# Editing a nanobody against a nuclear transport factor 2 family protein

The target, a nuclear transport factor 2 family protein: MIKENDVVKWMEEFRNAWVNKDKDRVLSLFSETKNYYERPFKSATTKEEIQSYWNDIDNLTDITLDYEIYAIENDVACIHWVNKYTYQEKRYHLDGVFMIKFDEFKNCIEFRQWWFME

The starting nanobody, numbered sequentially rather than by an antibody scheme: QVQLVESGGGSVQAGGSLRLSCAASGQTHLLYAVGWFRQAPGKEREGVAALNVDYGTTYYADSVKGRFTVSLDNAKNTVYLQMNSLKPEDTALYYCAATVTAPFTDDIFEGMSYWGQGTQVTVSA

Modelled complex:
């Protein structure tokens, strides 16, 4: 059974990896992931496909991620997040939701997100 | 992980038409956007036309609106640029581009990850 502290631990590791643009750390969080939805309808199912979403992050600076856990039901966490970064001297602001399904070892097995750019 | 190969470039007189093709291969099932860019001698590369793969929404530079049409044949993984009413100022090296990542910006022309080698279009007066 997934508890709030388990979700916080996963989210803090994710936040730190994203903020520091640590691609290897991000990929390790998804090592057991069977379906990764960068956006609805199409899922990445291999390590190489998931990696392709993270290859270009070196162009971003001043990355911040704030989040709050809205719900935990069974093995699924619903997380609201706000992400900001700078690209080519313009500041971007994204608001979104993760739905993360965990296995019994607290690994992410399904990752879904929806987001909007202001 | 996505390869793009352009074809269909050439020389044509002003007022003429030309159709560019771009064959995509590799991890094409994850494509988010495909498009065309051009670079004239001494100028910066500029976005010409782009298409969101999921919804088919198209985007055009103001300079080509009404004259150029971008399209995608999903069965062949081929992107087309139909160029009509060509002008000498359309002379440029045309590049096909694509990405699997939703753009980090609000401009679909930003953040293209994969590029072809380009095909030359020359429009004579």
């Amino acid at each position: 059974m997934i508890k709030e502290n388990d979700v916080v631990k996963w989210m803090e590791e994710f936040r730190n990896a994203w903020v520091n643009k640590d691609k290897d750390r991000v990929l390790s969080l998804f090592s057991e992931t069977k379906n990764y939805y960068e956006r609805p309808f199409k899922s990445a199912t291999t390590k190489e496909e998931i990696q392709s979403y993270w290859n270009d992050i070196d162009n971003l600076t001043d990355i911040t991620l704030d989040y709050e856990i809205y719900a935990i039901e069974n093995d699924v966490a619903c997380i609201h997040w706000v992400n900001k970064y700078t690209y080519q001297e313009k500041r971007y602001h994204l608001d979104g939701v993760f739905m993360i399904k965990f296995d019994e070892f607290k690994n992410c097995i399904e990752f879904r997100q929806w987001w909007f750019m202001e | 992980q996505v390869q793009l190969v352009e074809s269909g470039g050439g020389s044509v007189q002003a007022g003429g038409s030309l159709r560019l093709s771009c064959a995509a291969s590799g991890q094409t099932h994850l494509l988010y956007a495909v498009g065309w860019f051009r670079q004239a001698p001494g100028k910066e590369r500029e976005g010409v036309a782009a298409l969101n793969v999921d919804y088919g929404t198209t985007y055009y530079a103001d300079s080509v609106k009404g004259r150029f049409t971008v399209s995608l044949d999903n069965a062949k993984n081929t992107v087309y640029l139909q160029m009509n009413s060509l002008k000498p100022e359309d002379t440029a090296l045309y590049y096909c581009a694509a990405t699997v990542t939703a753009p980090f910006t609000d401009d679909i022309f930003e953040g293209m990850s994969y590029w072809g080698q380009g095909t030359q279009v020359t429009v004579s007066a």

All structures and binding outcomes here are computed predictions, not measurements.

## The later residues of CDR3

The first mutant carries T105->F in the binder's CDR3 loop, and its computed binding is much weaker. T105 rests against target Y87 and Y92, whereas with phenylalanine the binder cannot be placed reliably. The large ring probably does not fit where the small threonine sits.

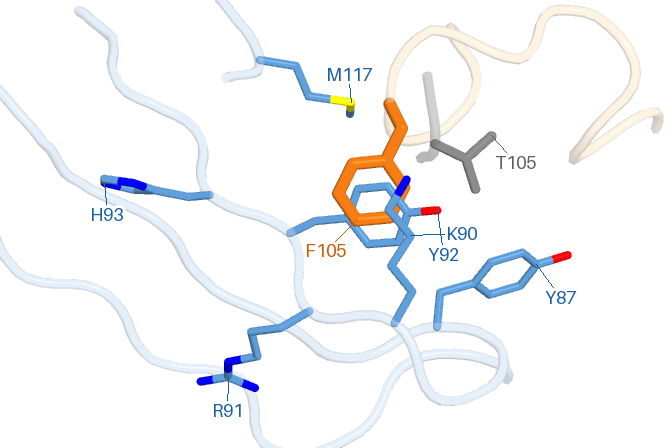
T105->F is overlaid on the earlier pose near target Y87 and Y92, with the old side chain gray, the new one orange and target residues blue. In every panel, a dashed line is a polar contact in that particular model; the text counts only contacts that most of the models share.

With S113->Q, also in CDR3, the binder is predicted to hold the target less tightly. Serine only grazes target D56, and the mutant has no dependable pose. Glutamine may be too long here, although so faint a contact explains little.

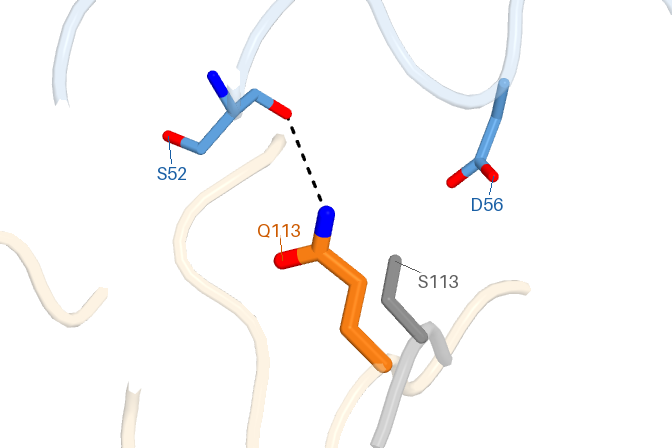
S113->Q is shown with target S52 and D56.

The D106->L edit hurts predicted binding badly. D106 forms a salt bridge with target K90, which uncharged leucine cannot do. That loss plausibly explains why no convincing complex emerges.

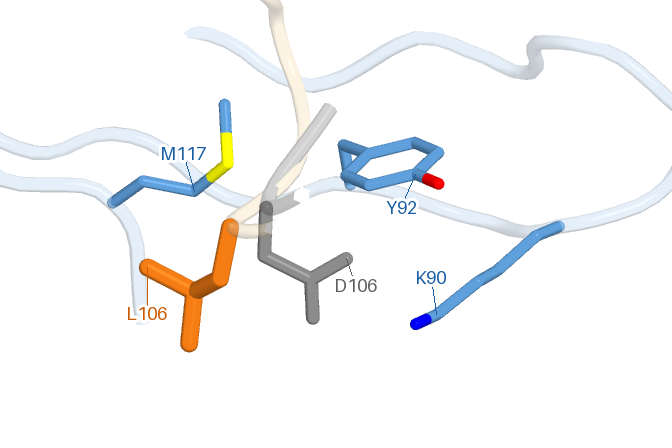
D106->L is overlaid on the earlier pose near target K90, Y92 and M117.

Checked in silico, T105->I looks like a large downgrade. The packing against target Y87 and Y92 gives way to an uncertain pose. Isoleucine is branched like threonine but is larger and lacks the hydroxyl, suggesting that small size, polarity or both matter here.

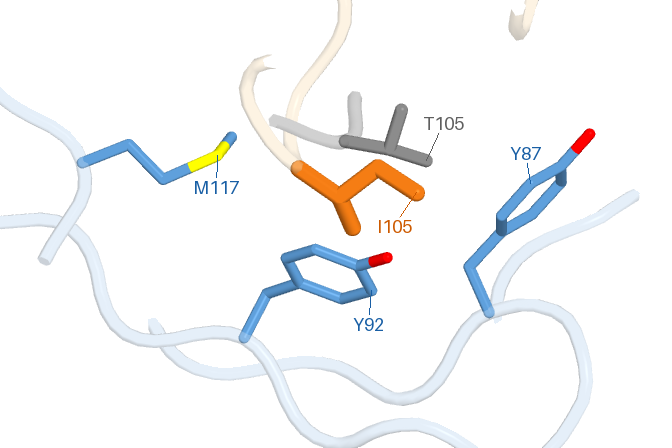
T105->I is overlaid on the earlier pose near target Y87, Y92 and M117.

## CDR1 and the middle of CDR3

Computed binding is weaker for L31->F with F104->S than for the starting design, still the best so far. L31, in CDR1, hydrogen-bonds through its backbone to target R39. F104, in CDR3, lies against target D56, L60 and Y85 and makes a backbone hydrogen bond to that tyrosine. The mutant has no reliable pose. Losing the ring at 104 is a plausible cause, but either edit could be responsible.

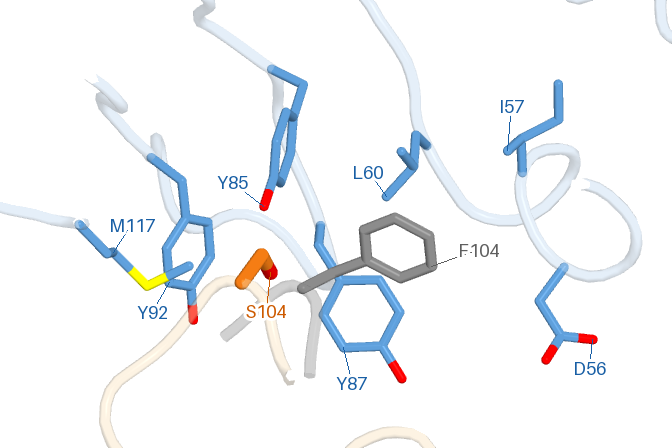
F104->S is overlaid on the earlier pose near target D56, L60 and Y85.

With P103->H and F104->Y, the modelled binder appears to bind more tightly. P103 only brushes target M117. H103, whose ring is both aromatic and polar, hydrogen-bonds to target E38, packs against target W115 and bonds through its backbone to target Y85. Y104 keeps the packing with target D56 and L60 and the backbone bond to target Y85.

Nearby, T105 gains a hydrogen bond to target Y92, while V100 gains packing with target S52 and loses its backbone bond to target R39. The new contacts center on histidine, but neither edit is tested alone. Both are carried forward.

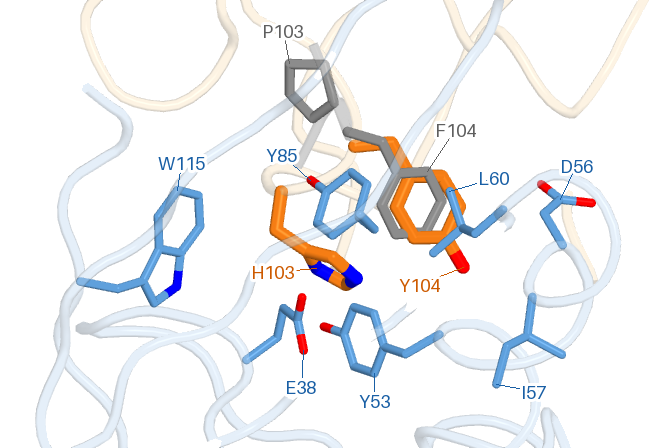
P103->H and F104->Y are shown with target E38, D56, L60, Y85 and W115.

The E110->D edit in CDR3 is about neutral for predicted binding. Glutamate skims target Q88, while the shorter aspartate keeps the charge and makes a backbone hydrogen bond to target Y87. An added contact need not improve a design, and E110 stays.

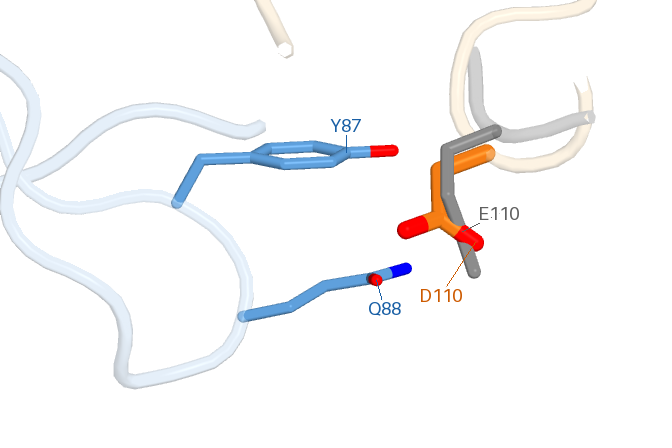
E110->D is shown with target Y87 and Q88.

In silico, Y104->H looks about level with the best design so far. Histidine preserves the packing against target D56 and L60 and the backbone bond to target Y85, although binder L30 loses its backbone bond to target R39. The site seems to accept more than one kind of flat ring. Y104 is retained.

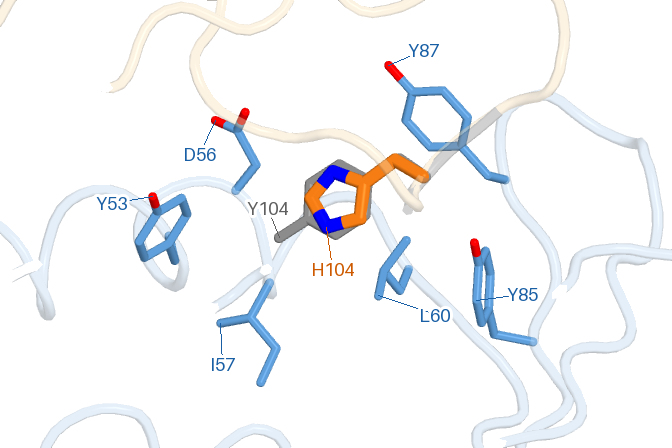
Y104->H is shown with target D56, L60 and Y85.

## The start of CDR3 and neighboring CDR1

For V100->I, computed binding is much tighter. Isoleucine keeps valine's packing against target S52 and Y53, and the backbone bond to target R39 returns. Other hydrogen bonds appear, from Q27 and the backbone of Q1 to target S52, and from the backbone of A102 to target E38. One extra carbon may fill the space better and settle the surrounding loops. This mutant becomes the best design so far.

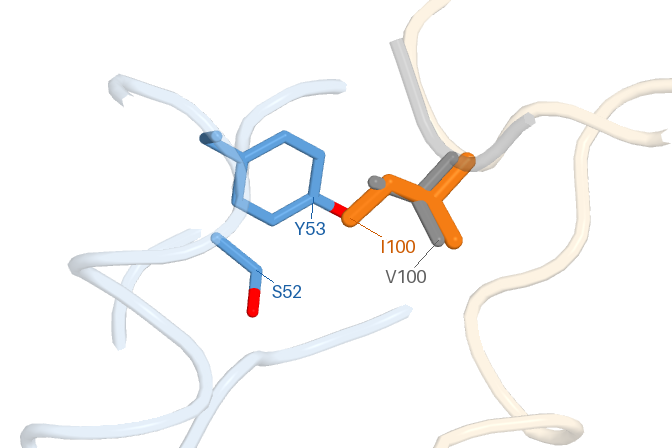
V100->I is shown with target S52 and Y53.

With L31->K and I100->F, the binder is expected to bind far less tightly. Beforehand, both backbones bond to target R39, L31 also bonds to target K42, and I100 lies against target S52 and Y53. Afterward, no trustworthy pose remains. Lysine may be repelled by the two basic target residues, or phenylalanine may crowd its site; the pair cannot separate these causes.

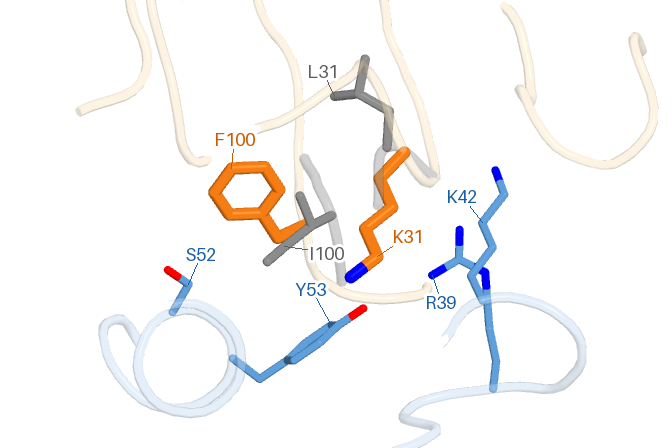
L31->K and I100->F are overlaid on the earlier pose near target R39, K42, S52 and Y53.

## Along the length of CDR3

The T105->F edit, now made in the best design so far, hurts predicted binding. Threonine packs against target Y87 and Y92 and hydrogen-bonds to the latter, whereas phenylalanine finds no lasting contact. Y104 also loses its packing with target D56, and E110 its backbone bonds to target Y87 and Q88. The bulky ring seems to displace neighboring parts of the loop.

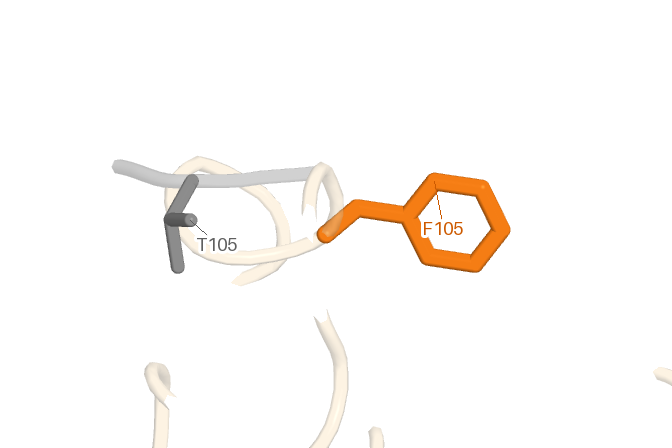
T105->F is shown with the old binder overlaid on the new pose and no target residue near enough to draw.

Evaluated computationally, I100->T looks like a large step down. Isoleucine's packing and backbone bond dwindle to glancing contacts with target R39, S52 and Y53. Q1 and Q27 lose their bonds to target S52, and L30 its bond to target R39. Threonine is shaped like valine but is polar, so this site probably favors both the length and the hydrophobicity of isoleucine.

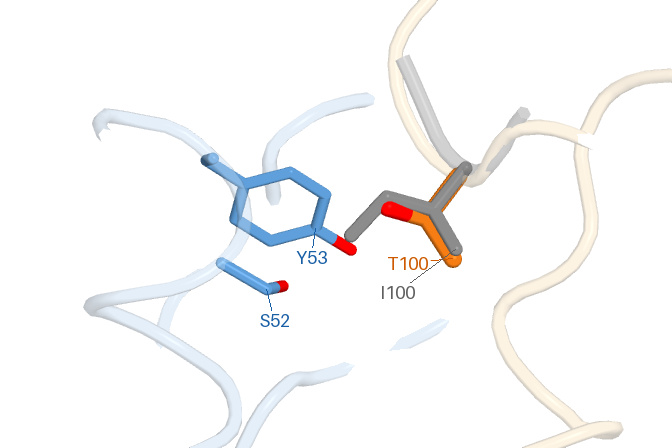
I100->T is shown with target S52 and Y53.

The computed result for E110->G is tighter binding. Glycine keeps the hydrogen bonds to target Y87 and Q88, which need only its backbone. Elsewhere, H103 and Y104 gain packing against target W18, and L30 against target K42. Since aspartate made little difference earlier, removing the side chain may give the loop a freedom that shortening it does not. The edit is carried forward.

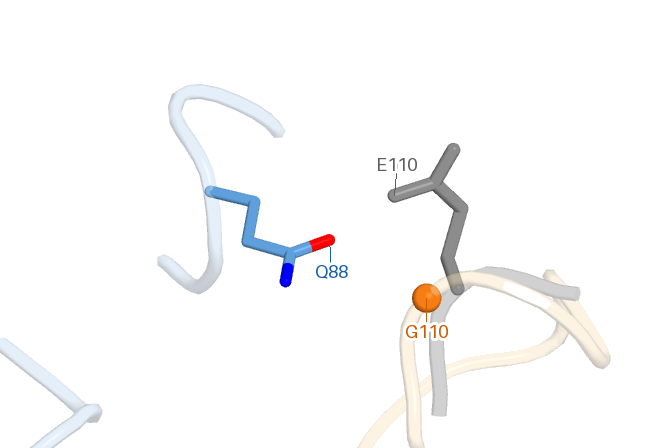
E110->G is shown with target Q88.

With Y104->L and D106->Y, the binder is predicted to bind much less tightly. Y104 packs against target W18, D56 and L60 and hydrogen-bonds to the backbones of target Y53 and I57, while D106 pairs with target K90. The mutant gives up the ring and hydroxyl at 104 and the charge at 106, and its placement becomes uncertain. Either edit could account for the result.

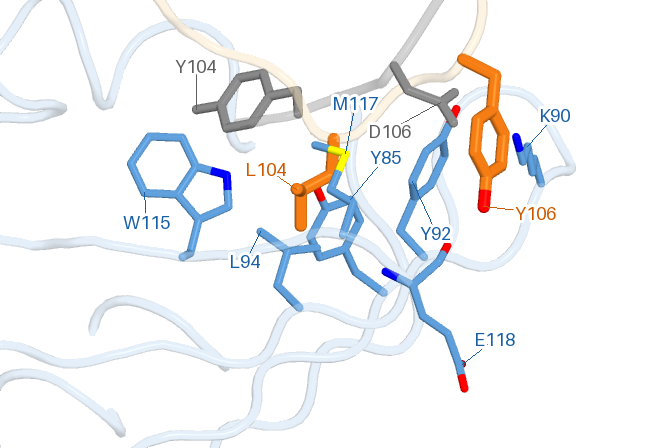
Y104->L and D106->Y are overlaid on the earlier pose near target Y85, K90, Y92 and W115.

The D106->G edit greatly hurts modelled binding. The salt bridge to target K90 disappears, and glycine merely brushes target Y92 and M117. L30 loses packing with target K42 and Y53, and H103 with target W18. Both leucine and glycine fare badly at 106, which points to the missing charge more than to size.

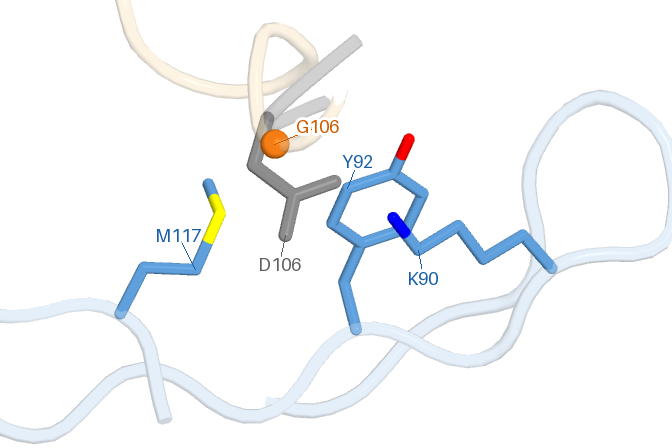
D106->G is shown with target K90, Y92 and M117.

Checked in silico, Y114->A at the end of CDR3 looks like a downgrade. Tyrosine hardly reaches target S52 and alanine makes no stable contact, so direct contacts explain little. However, H103 and Y104 lose their packing with target W18, and S113 its hydrogen bond to target D56. The ring may help support the loop's shape.

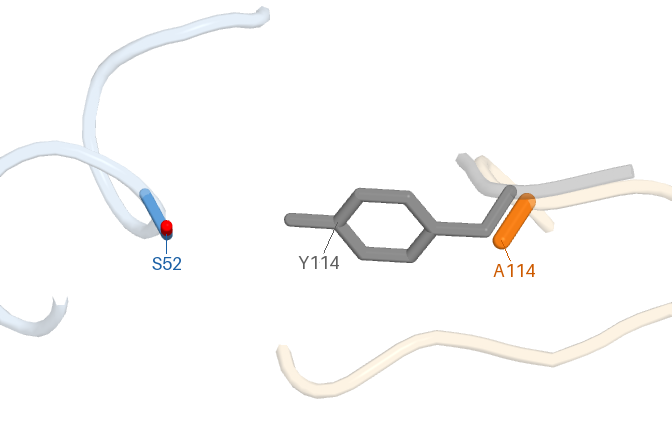
Y114->A is shown with target S52.

## The whole interface

The best design overall combines V100->I, P103->H, F104->Y and E110->G, and is predicted to bind far better than the starting nanobody.

Its sequence: QVQLVESGGGSVQAGGSLRLSCAASGQTHLLYAVGWFRQAPGKEREGVAALNVDYGTTYYADSVKGRFTVSLDNAKNTVYLQMNSLKPEDTALYYCAATITAHYTDDIFGGMSYWGQGTQVTVSA

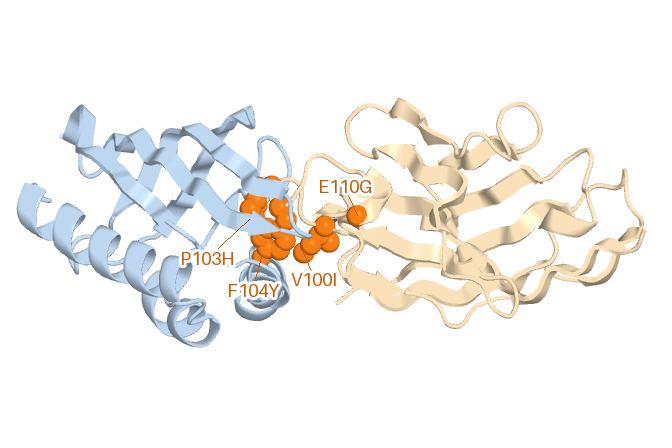
The final complex shows the target in pale blue, the binder in pale orange and the side chains that differ from the start as orange spheres.

The predictions favor an interface carried largely by CDR3. Binder position 100 suits a medium-sized hydrophobic side chain, isoleucine, against target S52 and Y53. Polar rings suit 103 and 104, with histidine reaching target E38 and W115, and tyrosine (or histidine, in an earlier design) meeting target D56 and L60. Small, polar threonine is favored at 105, aspartate at 106 opposite target K90, and glycine at 110. CDR1 adds contacts around target R39 and E49, and the unedited D54 in CDR2 forms salt bridges with target R39 and K42.

The predictions disfavor threonine at binder position 100, larger hydrophobic residues at 105 and loss of the charge at 106. They also favor keeping S113 and Y114, despite their modest contacts. Replacing L31, putting phenylalanine at 100 and removing the ring at 104 all look risky, although that evidence comes only from paired edits.